# Changing a nanobody against a DUF1922 protein

The target is a DUF1922 domain-containing protein from a Thermoprotei archaeon.

Target sequence: MSRYVVFRCRHCGQVQATMASYSKRRCPYCGQVNEVSKVQVLAYASSAREASEAVSAIKLREAKGSSLS

Starting nanobody, numbered sequentially along the chain: QVQLQESGGGLVQAGGSLKLSCTASGLVSSLSTMGWFRQIARKKREFVASIFIIVGSTNYLDSVKGRFIISRDDAKNTLYLQMNSLKPEDTAVYYCAAMSSFGDFREARNYDYWGQGTQVTVSS

Modelled complex:
């Protein structure tokens, strides 16, 4: 059972993570609330460190892909 | 571009096991997620299992959890699905799939690359 969900804010698209057990979480980027059960799930992670690593790696790859295209 | 080729399907009695393989070729370094879907006749493709390549985390359809094991051999660019304790309701065409962007792993529409499928038939 995974403890963290890696997802995109439904309102601004920013990649982030929260505990999978939460029902709602405010996006730290745009301030809008996401229902955790309704988000697009990019990955689950078993620890905060793993979740943070996944978020960082996704953002890095997307930034490089956008710049290099 | 990525090409996927499945193998390992077949006919097996209930309670038996099969191991599916999916070899990826081409620009495999671009892949974020690989997974297995299955299609029972006249129904939508159903998510079965996935692996998020960056951290190696795995996810399963509830009905196969504990019976199916997804794994990947990085050196061979090969995805596996070990299917144990097979039931007649597991009968389907199994597809290997991969995505290069970051989308919800449960949604077939997010996967950019698909194999041709391999038939798994479980007799009672």
């Amino acid at each position: 059972m995974s403890r963290y969900v890696v997802f995109r804010c439904r309102h601004c698209g920013q990649v982030q993570a929260t505990m999978a057990s939460y029902s709602k979480r405010r996006c730290p980027y745009c301030g809008q609330v996401n229902e955790v059960s309704k988000v697009q799930v990019l990955a689950y992670a078993s620890s905060a460190r793993e979740a943070s690593e996944a978020v960082s790696a996704i953002k890095l790859r997307e930034a490089k892909g956008s710049s290099l295209s | 571009q990525v090409q996927l080729q499945e193998s390992g399907g077949g006919l097996v009695q209930a309670g038996g096991s099969l191991k599916l393989s999916c070899t990826a070729s081409g620009l495999v370094s671009s892949l974020s997620t690989m997974g297995w879907f299955r299609q029972i006749a006249r129904k939508k493709r159903e998510f079965v299992a996935s692996i998020f390549i960056i951290v190696g985390s795995t996810n399963y359809l509830d009905s196969v959890k504990g019976r199916f094991i997804i794994s990947r051999d990085d050196a061979k660019n090969t995805l596996y699905l070990q299917m144990n304790s097979l039931k007649p309701e597991d009968t389907a065409v199994y597809y290997c799939a991969a995505m290069s962007s970051f989308g919800d792993f449960r949604e077939a529409r997010n996967y950019d690359y698909w194999g041709q499928g391999t038939q798994v038939t479980v007799s009672s």

All structures and outcomes here come from computational predictions assessed at the binding interface, not from measurements.

Round 1. What happens if the nanobody receives Ser57→Lys in CDR2 and Gly103→Ile in CDR3? Prediction: the pair is very harmful compared with the starting design, our baseline. Ser57 hydrogen-bonds to the backbone of target Tyr44, and Gly103 grazes target Val41 and Leu42. The variant has no reliable docked arrangement, so we cannot read its contacts or tell which change is responsible.

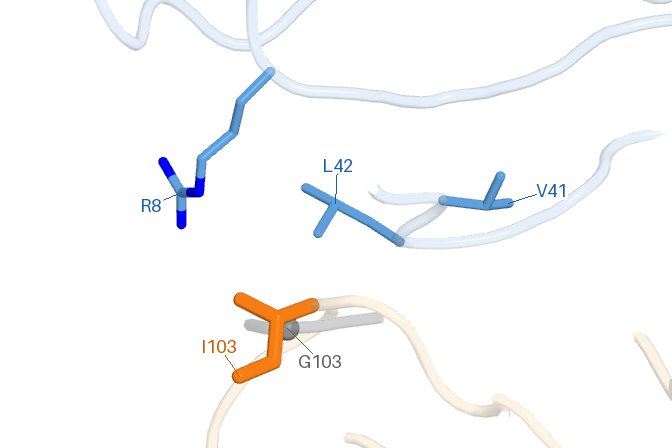
Gly103→Ile, laid onto the baseline's pose near target Arg8, Val41 and Leu42, with the old side chain gray, the new one orange and target residues blue. Only one of the repeated predictions is pictured each time, with dashes for its possible hydrogen bonds; the description keeps to bonds found in a majority of the models.

Round 2. What about Ile54→Val in CDR2 with Arg106→Gln in CDR3? Prediction: binding is greatly diminished. In the baseline, Ile54 rests on Ala57 of the target's helix and Arg106 on Val41 of a target loop. Both replacements are shorter and might fall short of these partners, but the modelled complex is too uncertain to show it.

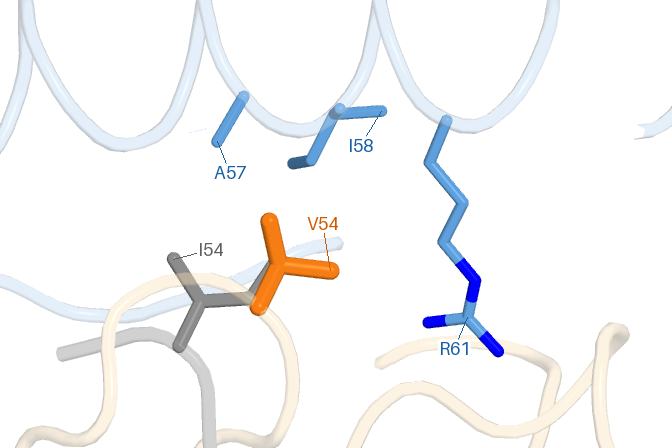
Ile54→Val near target Ala57, Ile58 and Arg61.

Round 3. How does Phe52→Leu in CDR2 fare? Prediction: it boosts binding. Phe52 packs against target Ala43 and Ile58, whereas leucine only brushes them and Leu42. Meanwhile, nanobody Ile54 gains contact with target Ile58 and nanobody Phe105 with target Leu42, though nanobody Val55 loses target Glu50. A smaller hydrophobic side chain may let its neighbours settle more closely. Leu52 enters the baseline.

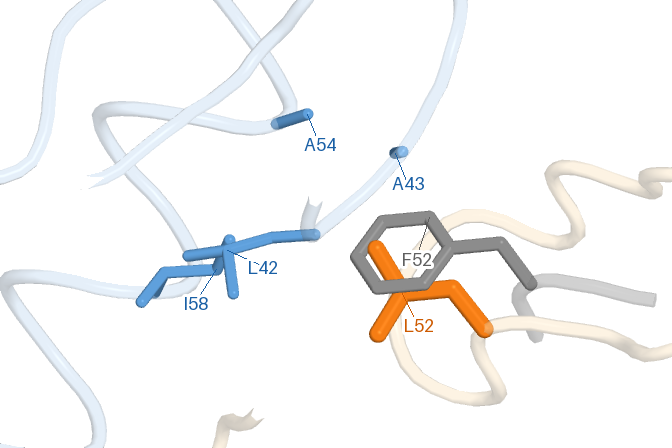
Phe52→Leu among target Leu42, Ala43, Ala54 and Ile58.

Round 4. What does Ser57→Thr do in CDR2? Prediction: it is strongly harmful. Threonine keeps the hydroxyl group that serine offers to the backbone of target Tyr44 and adds just a methyl group. Even so, no dependable pose emerges, and the contacts do not explain why.

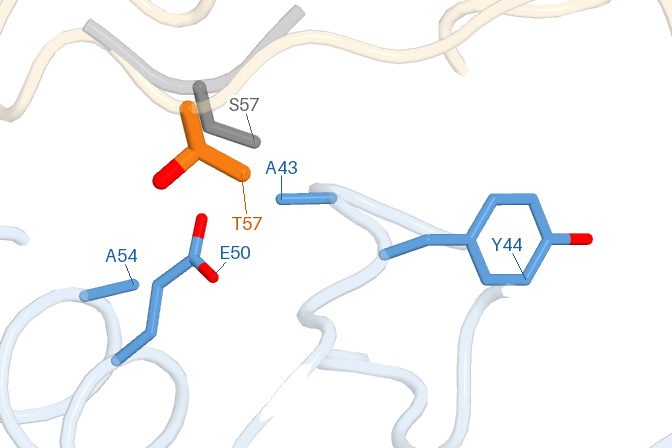
Ser57→Thr near target Ala43, Tyr44, Glu50 and Ala54.

Round 5. Suppose we return to CDR2 with Leu52→Gln? Prediction: binding falls sharply. Leu52 lies lightly against target Leu42, Ala43 and Ile58, all nonpolar. The variant cannot be placed with confidence, plausibly because glutamine brings an amide to a patch with few hydrogen-bonding partners.

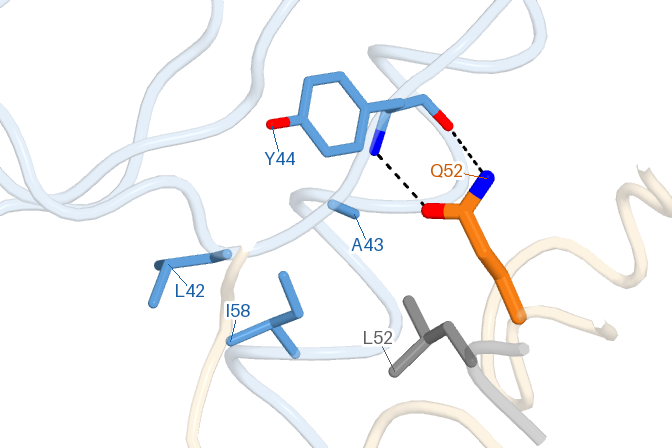
Leu52→Gln near target Leu42, Ala43, Tyr44 and Ile58.

Round 6. And Phe102→Leu in CDR3? Prediction: this change is harmful. Phe102 lies across Ile58, Arg61 and Glu62 of the target's helix, while its backbone hydrogen-bonds to target Arg8. Leucine keeps Ile58 and picks up target Leu42, but loses the other contacts. The broad ring seems to span more of the helix and may also position the backbone for that bond.

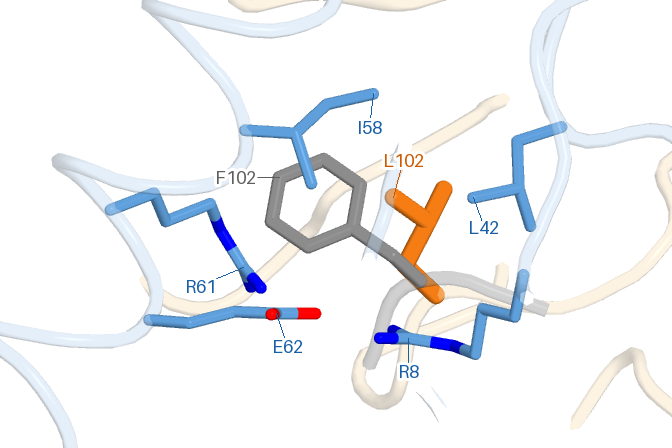
Phe102→Leu among target Arg8, Leu42, Ile58, Arg61 and Glu62.

Round 7. What follows from Leu52→Phe together with Ile54→Leu, both in CDR2? Prediction: a large loss of binding. In the baseline, Leu52 skims target Leu42, Ala43 and Ile58, and Ile54 packs against target Ala57 and Ile58. The variant has no trustworthy pose. It differs from the starting design, which does dock, only by Leu54, suggesting that isoleucine's shape matters here, at least alongside Phe52.

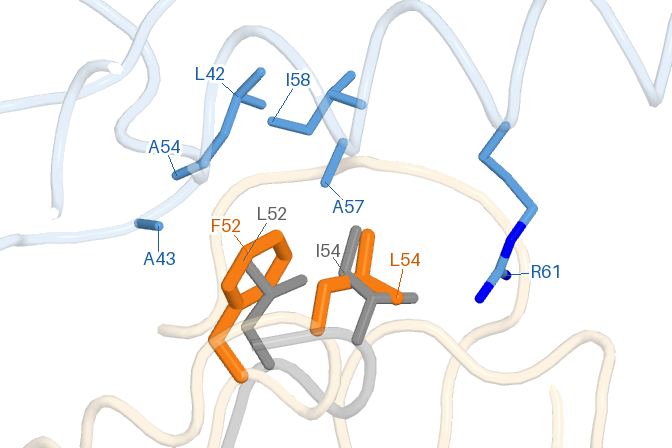
Ile54→Leu and Leu52→Phe near target Ala43, Ala54, Ala57 and Ile58.

Round 8. What is the effect of Arg106→Val in CDR3? Prediction: it is very harmful. Arg106 leans on target Val41, so a hydrophobic replacement might seem suitable, yet the docking becomes uncertain. Arginine's reach or its charged tip may be needed, which would also fit the result with glutamine in round 2.

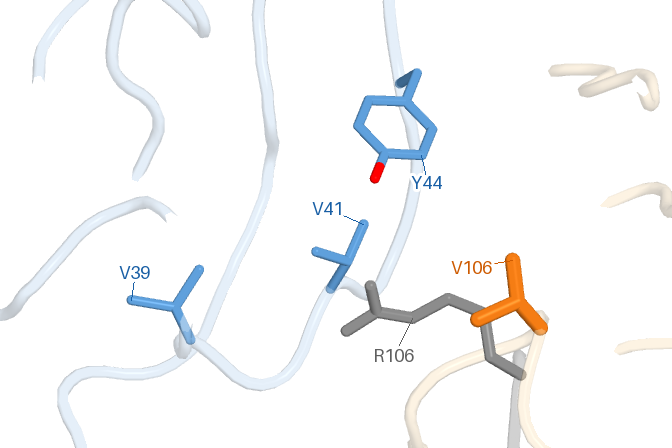
Arg106→Val near target Val39, Val41 and Tyr44.

Round 9. Where does Asp104→Thr in CDR3 take us? Prediction: binding is severely diminished. Asp104 sits against target Gln40 and Val41 and hydrogen-bonds to the Val41 backbone. With threonine, no convincing complex forms in the model. A hydroxyl probably cannot reproduce the geometry of aspartate's carboxylate at this loop.

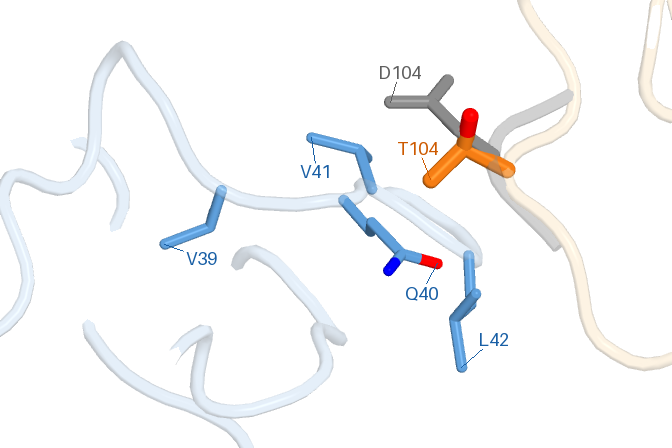
Asp104→Thr, laid onto the baseline's pose near target Val39, Gln40, Val41 and Leu42.

Round 10. How do Asp104→Glu and Phe105→Leu behave together in CDR3? Prediction: they are highly harmful. Asp104 grips the target loop, while Phe105 makes a backbone-to-backbone hydrogen bond with target Val41 and covers Val41, Leu42, Ala43 and Tyr44. Glutamate keeps the charge but is longer, and leucine stays hydrophobic but lacks the ring. Either could account for the loss of a reliable pose.

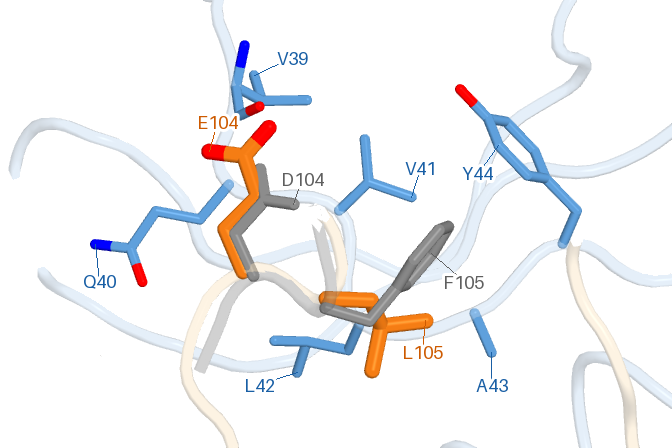
Asp104→Glu and Phe105→Leu, laid onto the baseline's pose along target Val39 to Tyr44.

Round 11. What if CDR1 receives Ser29→Asp and Ser32→Arg? Prediction: binding drops steeply. Both serines make only glancing contact with target Arg61. Aspartate could in principle attract that residue and arginine repel it, but the variant's placement is too uncertain to show either effect or to separate the changes.

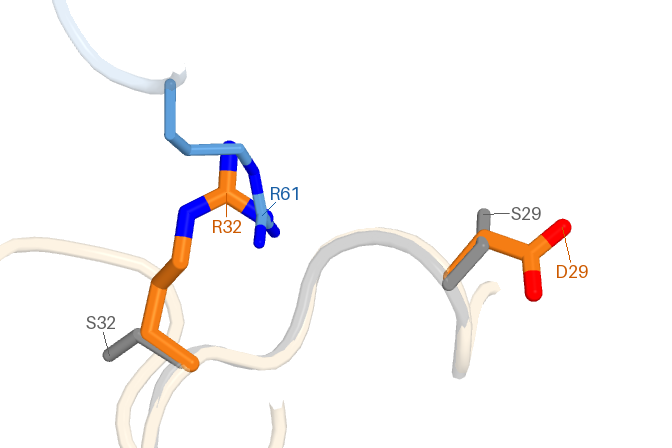
Ser32→Arg and Ser29→Asp, laid onto the baseline's pose near target Arg61.

Round 12. What comes of Gly103→Lys in CDR3? Prediction: it is helpful. Glycine only grazes target Gln40, Val41 and Leu42, while lysine packs against Gln40. Its flexible chain may add useful contact while leaving the charge in water. The hydrogen bond from nanobody Ser57 to target Tyr44 disappears, so that bond appears dispensable. Lys103 joins the baseline.

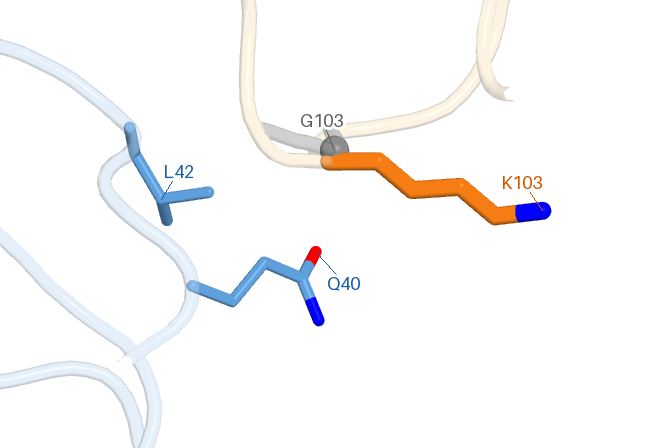
Gly103→Lys beside target Gln40 and Leu42.

Round 13. And if the same position changes again, Lys103→Arg? Prediction: the swap is harmless, with no clear gain. Lysine's packing against target Gln40 gives way to light contact with Gln40, Val41 and Leu42. That particular packing therefore seems to matter little, and the baseline keeps lysine.

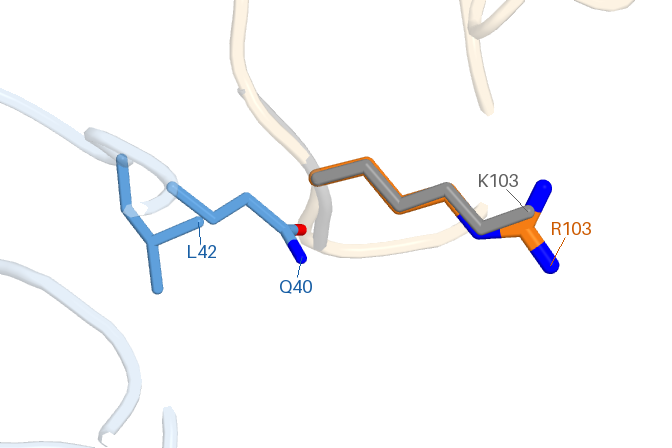
Lys103→Arg beside target Gln40 and Leu42.

Round 14. What do Ser32→Thr in CDR1 and Ser57→Ile in CDR2 bring? Prediction: a large boost to binding. Position 32 goes from no consistent contact to brushing target Arg61, while nanobody Leu31 loses a backbone hydrogen bond to that arginine. Ser57 now only skims target Ala43 and Tyr44, whereas isoleucine packs against Ala43 and Glu50, bridging strand and helix.

That nonpolar bridge is a plausible source of the gain, although neither change is tested alone. Isoleucine branches as threonine does, so branching alone is unlikely to explain round 4. Both changes enter the baseline.

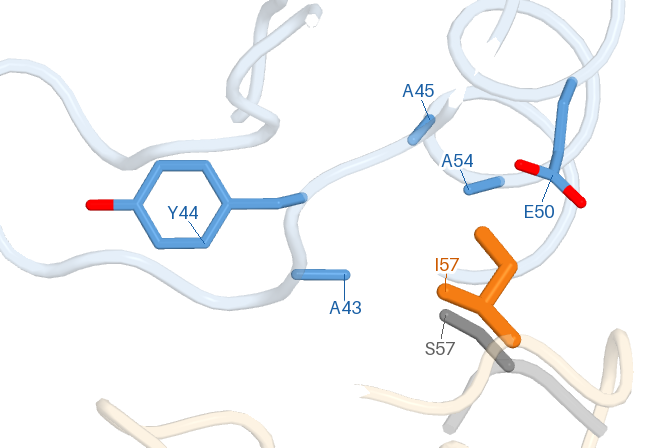
Ser57→Ile among target Ala43, Tyr44, Ala45, Glu50 and Ala54.

Round 15. How does Lys103→His in CDR3 compare? Prediction: it is harmless, leaving binding about the same. In this baseline lysine only lightly touches target Gln40, Val41 and Leu42, and histidine does likewise, while nanobody Phe102 gains contact with Leu42. Histidine is mostly neutral, so a full positive charge seems unnecessary. Lys103 stays.

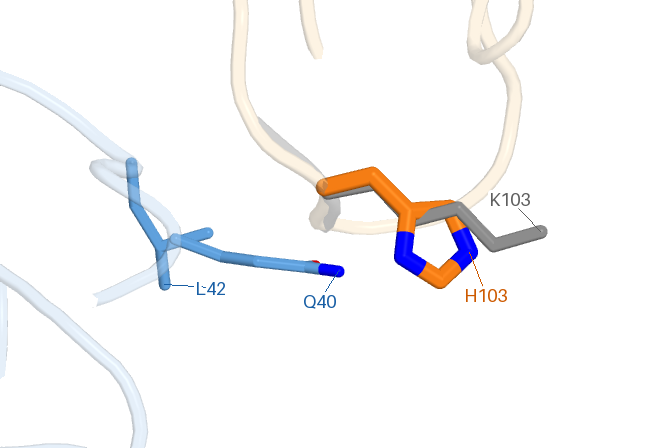
Lys103→His beside target Gln40 and Leu42.

Round 16. What happens with Asn59→Gly in CDR2 and Asp104→Phe in CDR3? Prediction: the combination is very harmful. Asn59 packs against target Tyr44 and hydrogen-bonds to its backbone, while glycine holds no lasting contact. Asp104 hydrogen-bonds to target Gln40 and Val41 and packs against both, while phenylalanine keeps only the Val41 packing.

The loss spreads: nanobody Phe105 and Arg106 both let go of Val41, including Phe105's backbone bond. Nanobody Leu31 regains its bond to target Arg61 and nanobody Phe102 reaches target Leu42, but these apparently cannot make up for weakening both anchors.

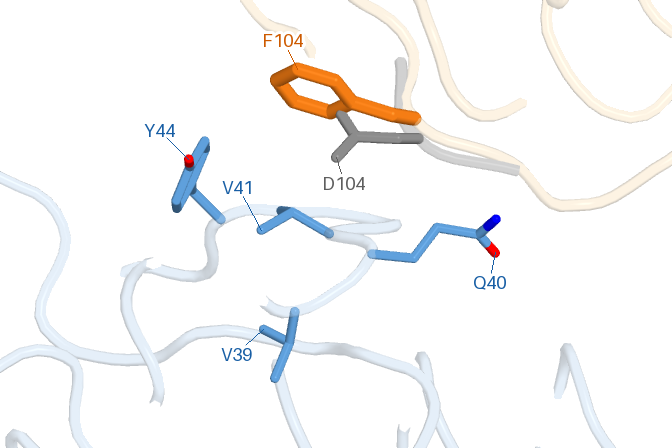
Asp104→Phe near target Val39, Gln40, Val41 and Tyr44.

Round 17. What about Asn59→Met in CDR2 with Phe105→Trp in CDR3? Prediction: binding is greatly diminished. Methionine gives up asparagine's hydrogen bond and packing at target Tyr44, merely brushing Leu42. Tryptophan still covers target Val41, Leu42 and Tyr44, but loses Ala43 and the backbone bond to Val41. Nanobody Asp104 also loses its packing on target Gln40, and nanobody Arg106 a hydrogen bond to Tyr44. The missing amide, the larger ring or both may shift the nanobody along this stretch.

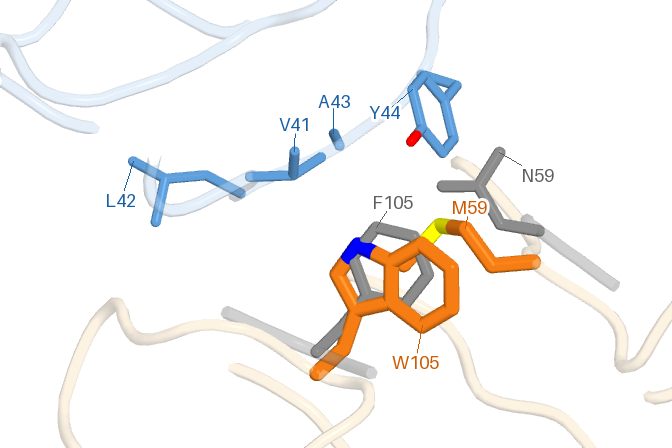
Phe105→Trp and Asn59→Met near target Val41, Leu42, Ala43 and Tyr44.

The best design overall is the baseline from round 14, carrying Ser32→Thr, Phe52→Leu, Ser57→Ile and Gly103→Lys. It has a confidently modelled interface and is predicted to bind far better than the start.

Final sequence: QVQLQESGGGLVQAGGSLKLSCTASGLVSSLTTMGWFRQIARKKREFVASILIIVGITNYLDSVKGRFIISRDDAKNTLYLQMNSLKPEDTAVYYCAAMSSFKDFREARNYDYWGQGTQVTVSS

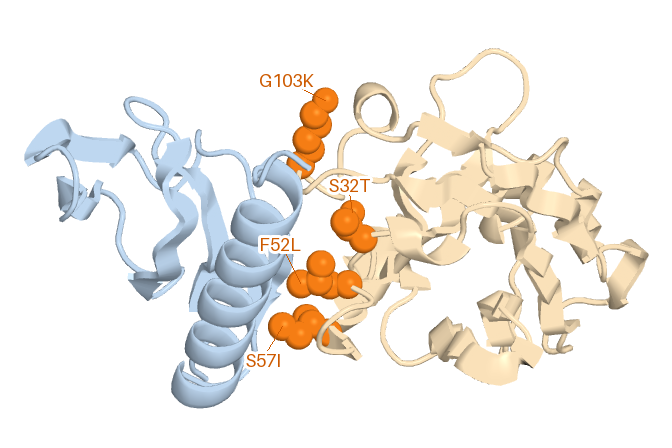
The whole final complex, with the target pale blue, the nanobody pale orange and side chains that differ from the start as orange spheres.

So what does this target want from a binder? Along its loop and strand from Gln40 to Tyr44, the predictions favor hydrogen bonds combined with close packing. The nanobody supplies these through aspartate at 104, phenylalanine at 105, arginine at 106 and asparagine at 59, although the evidence for 59 and 105 comes only from paired changes.

Against the target's helix, the predictions favor hydrophobic side chains of particular sizes: phenylalanine at 102, isoleucine at 54, the smaller leucine at 52, and isoleucine at 57, introduced alongside Thr32. Nanobody Val55 adds packing on target Ala54, and the backbones of nanobody Ser29 and Ser30 hydrogen-bond to target Arg61. Position 103 is more forgiving, with lysine, arginine and histidine faring alike.

The predictions argue against a polar amide at 52, a smaller side chain at 102, shortening Arg106 and replacing Asp104. They also counsel caution with seemingly conservative swaps, since even Ser57→Thr is predicted to cost this interface dearly.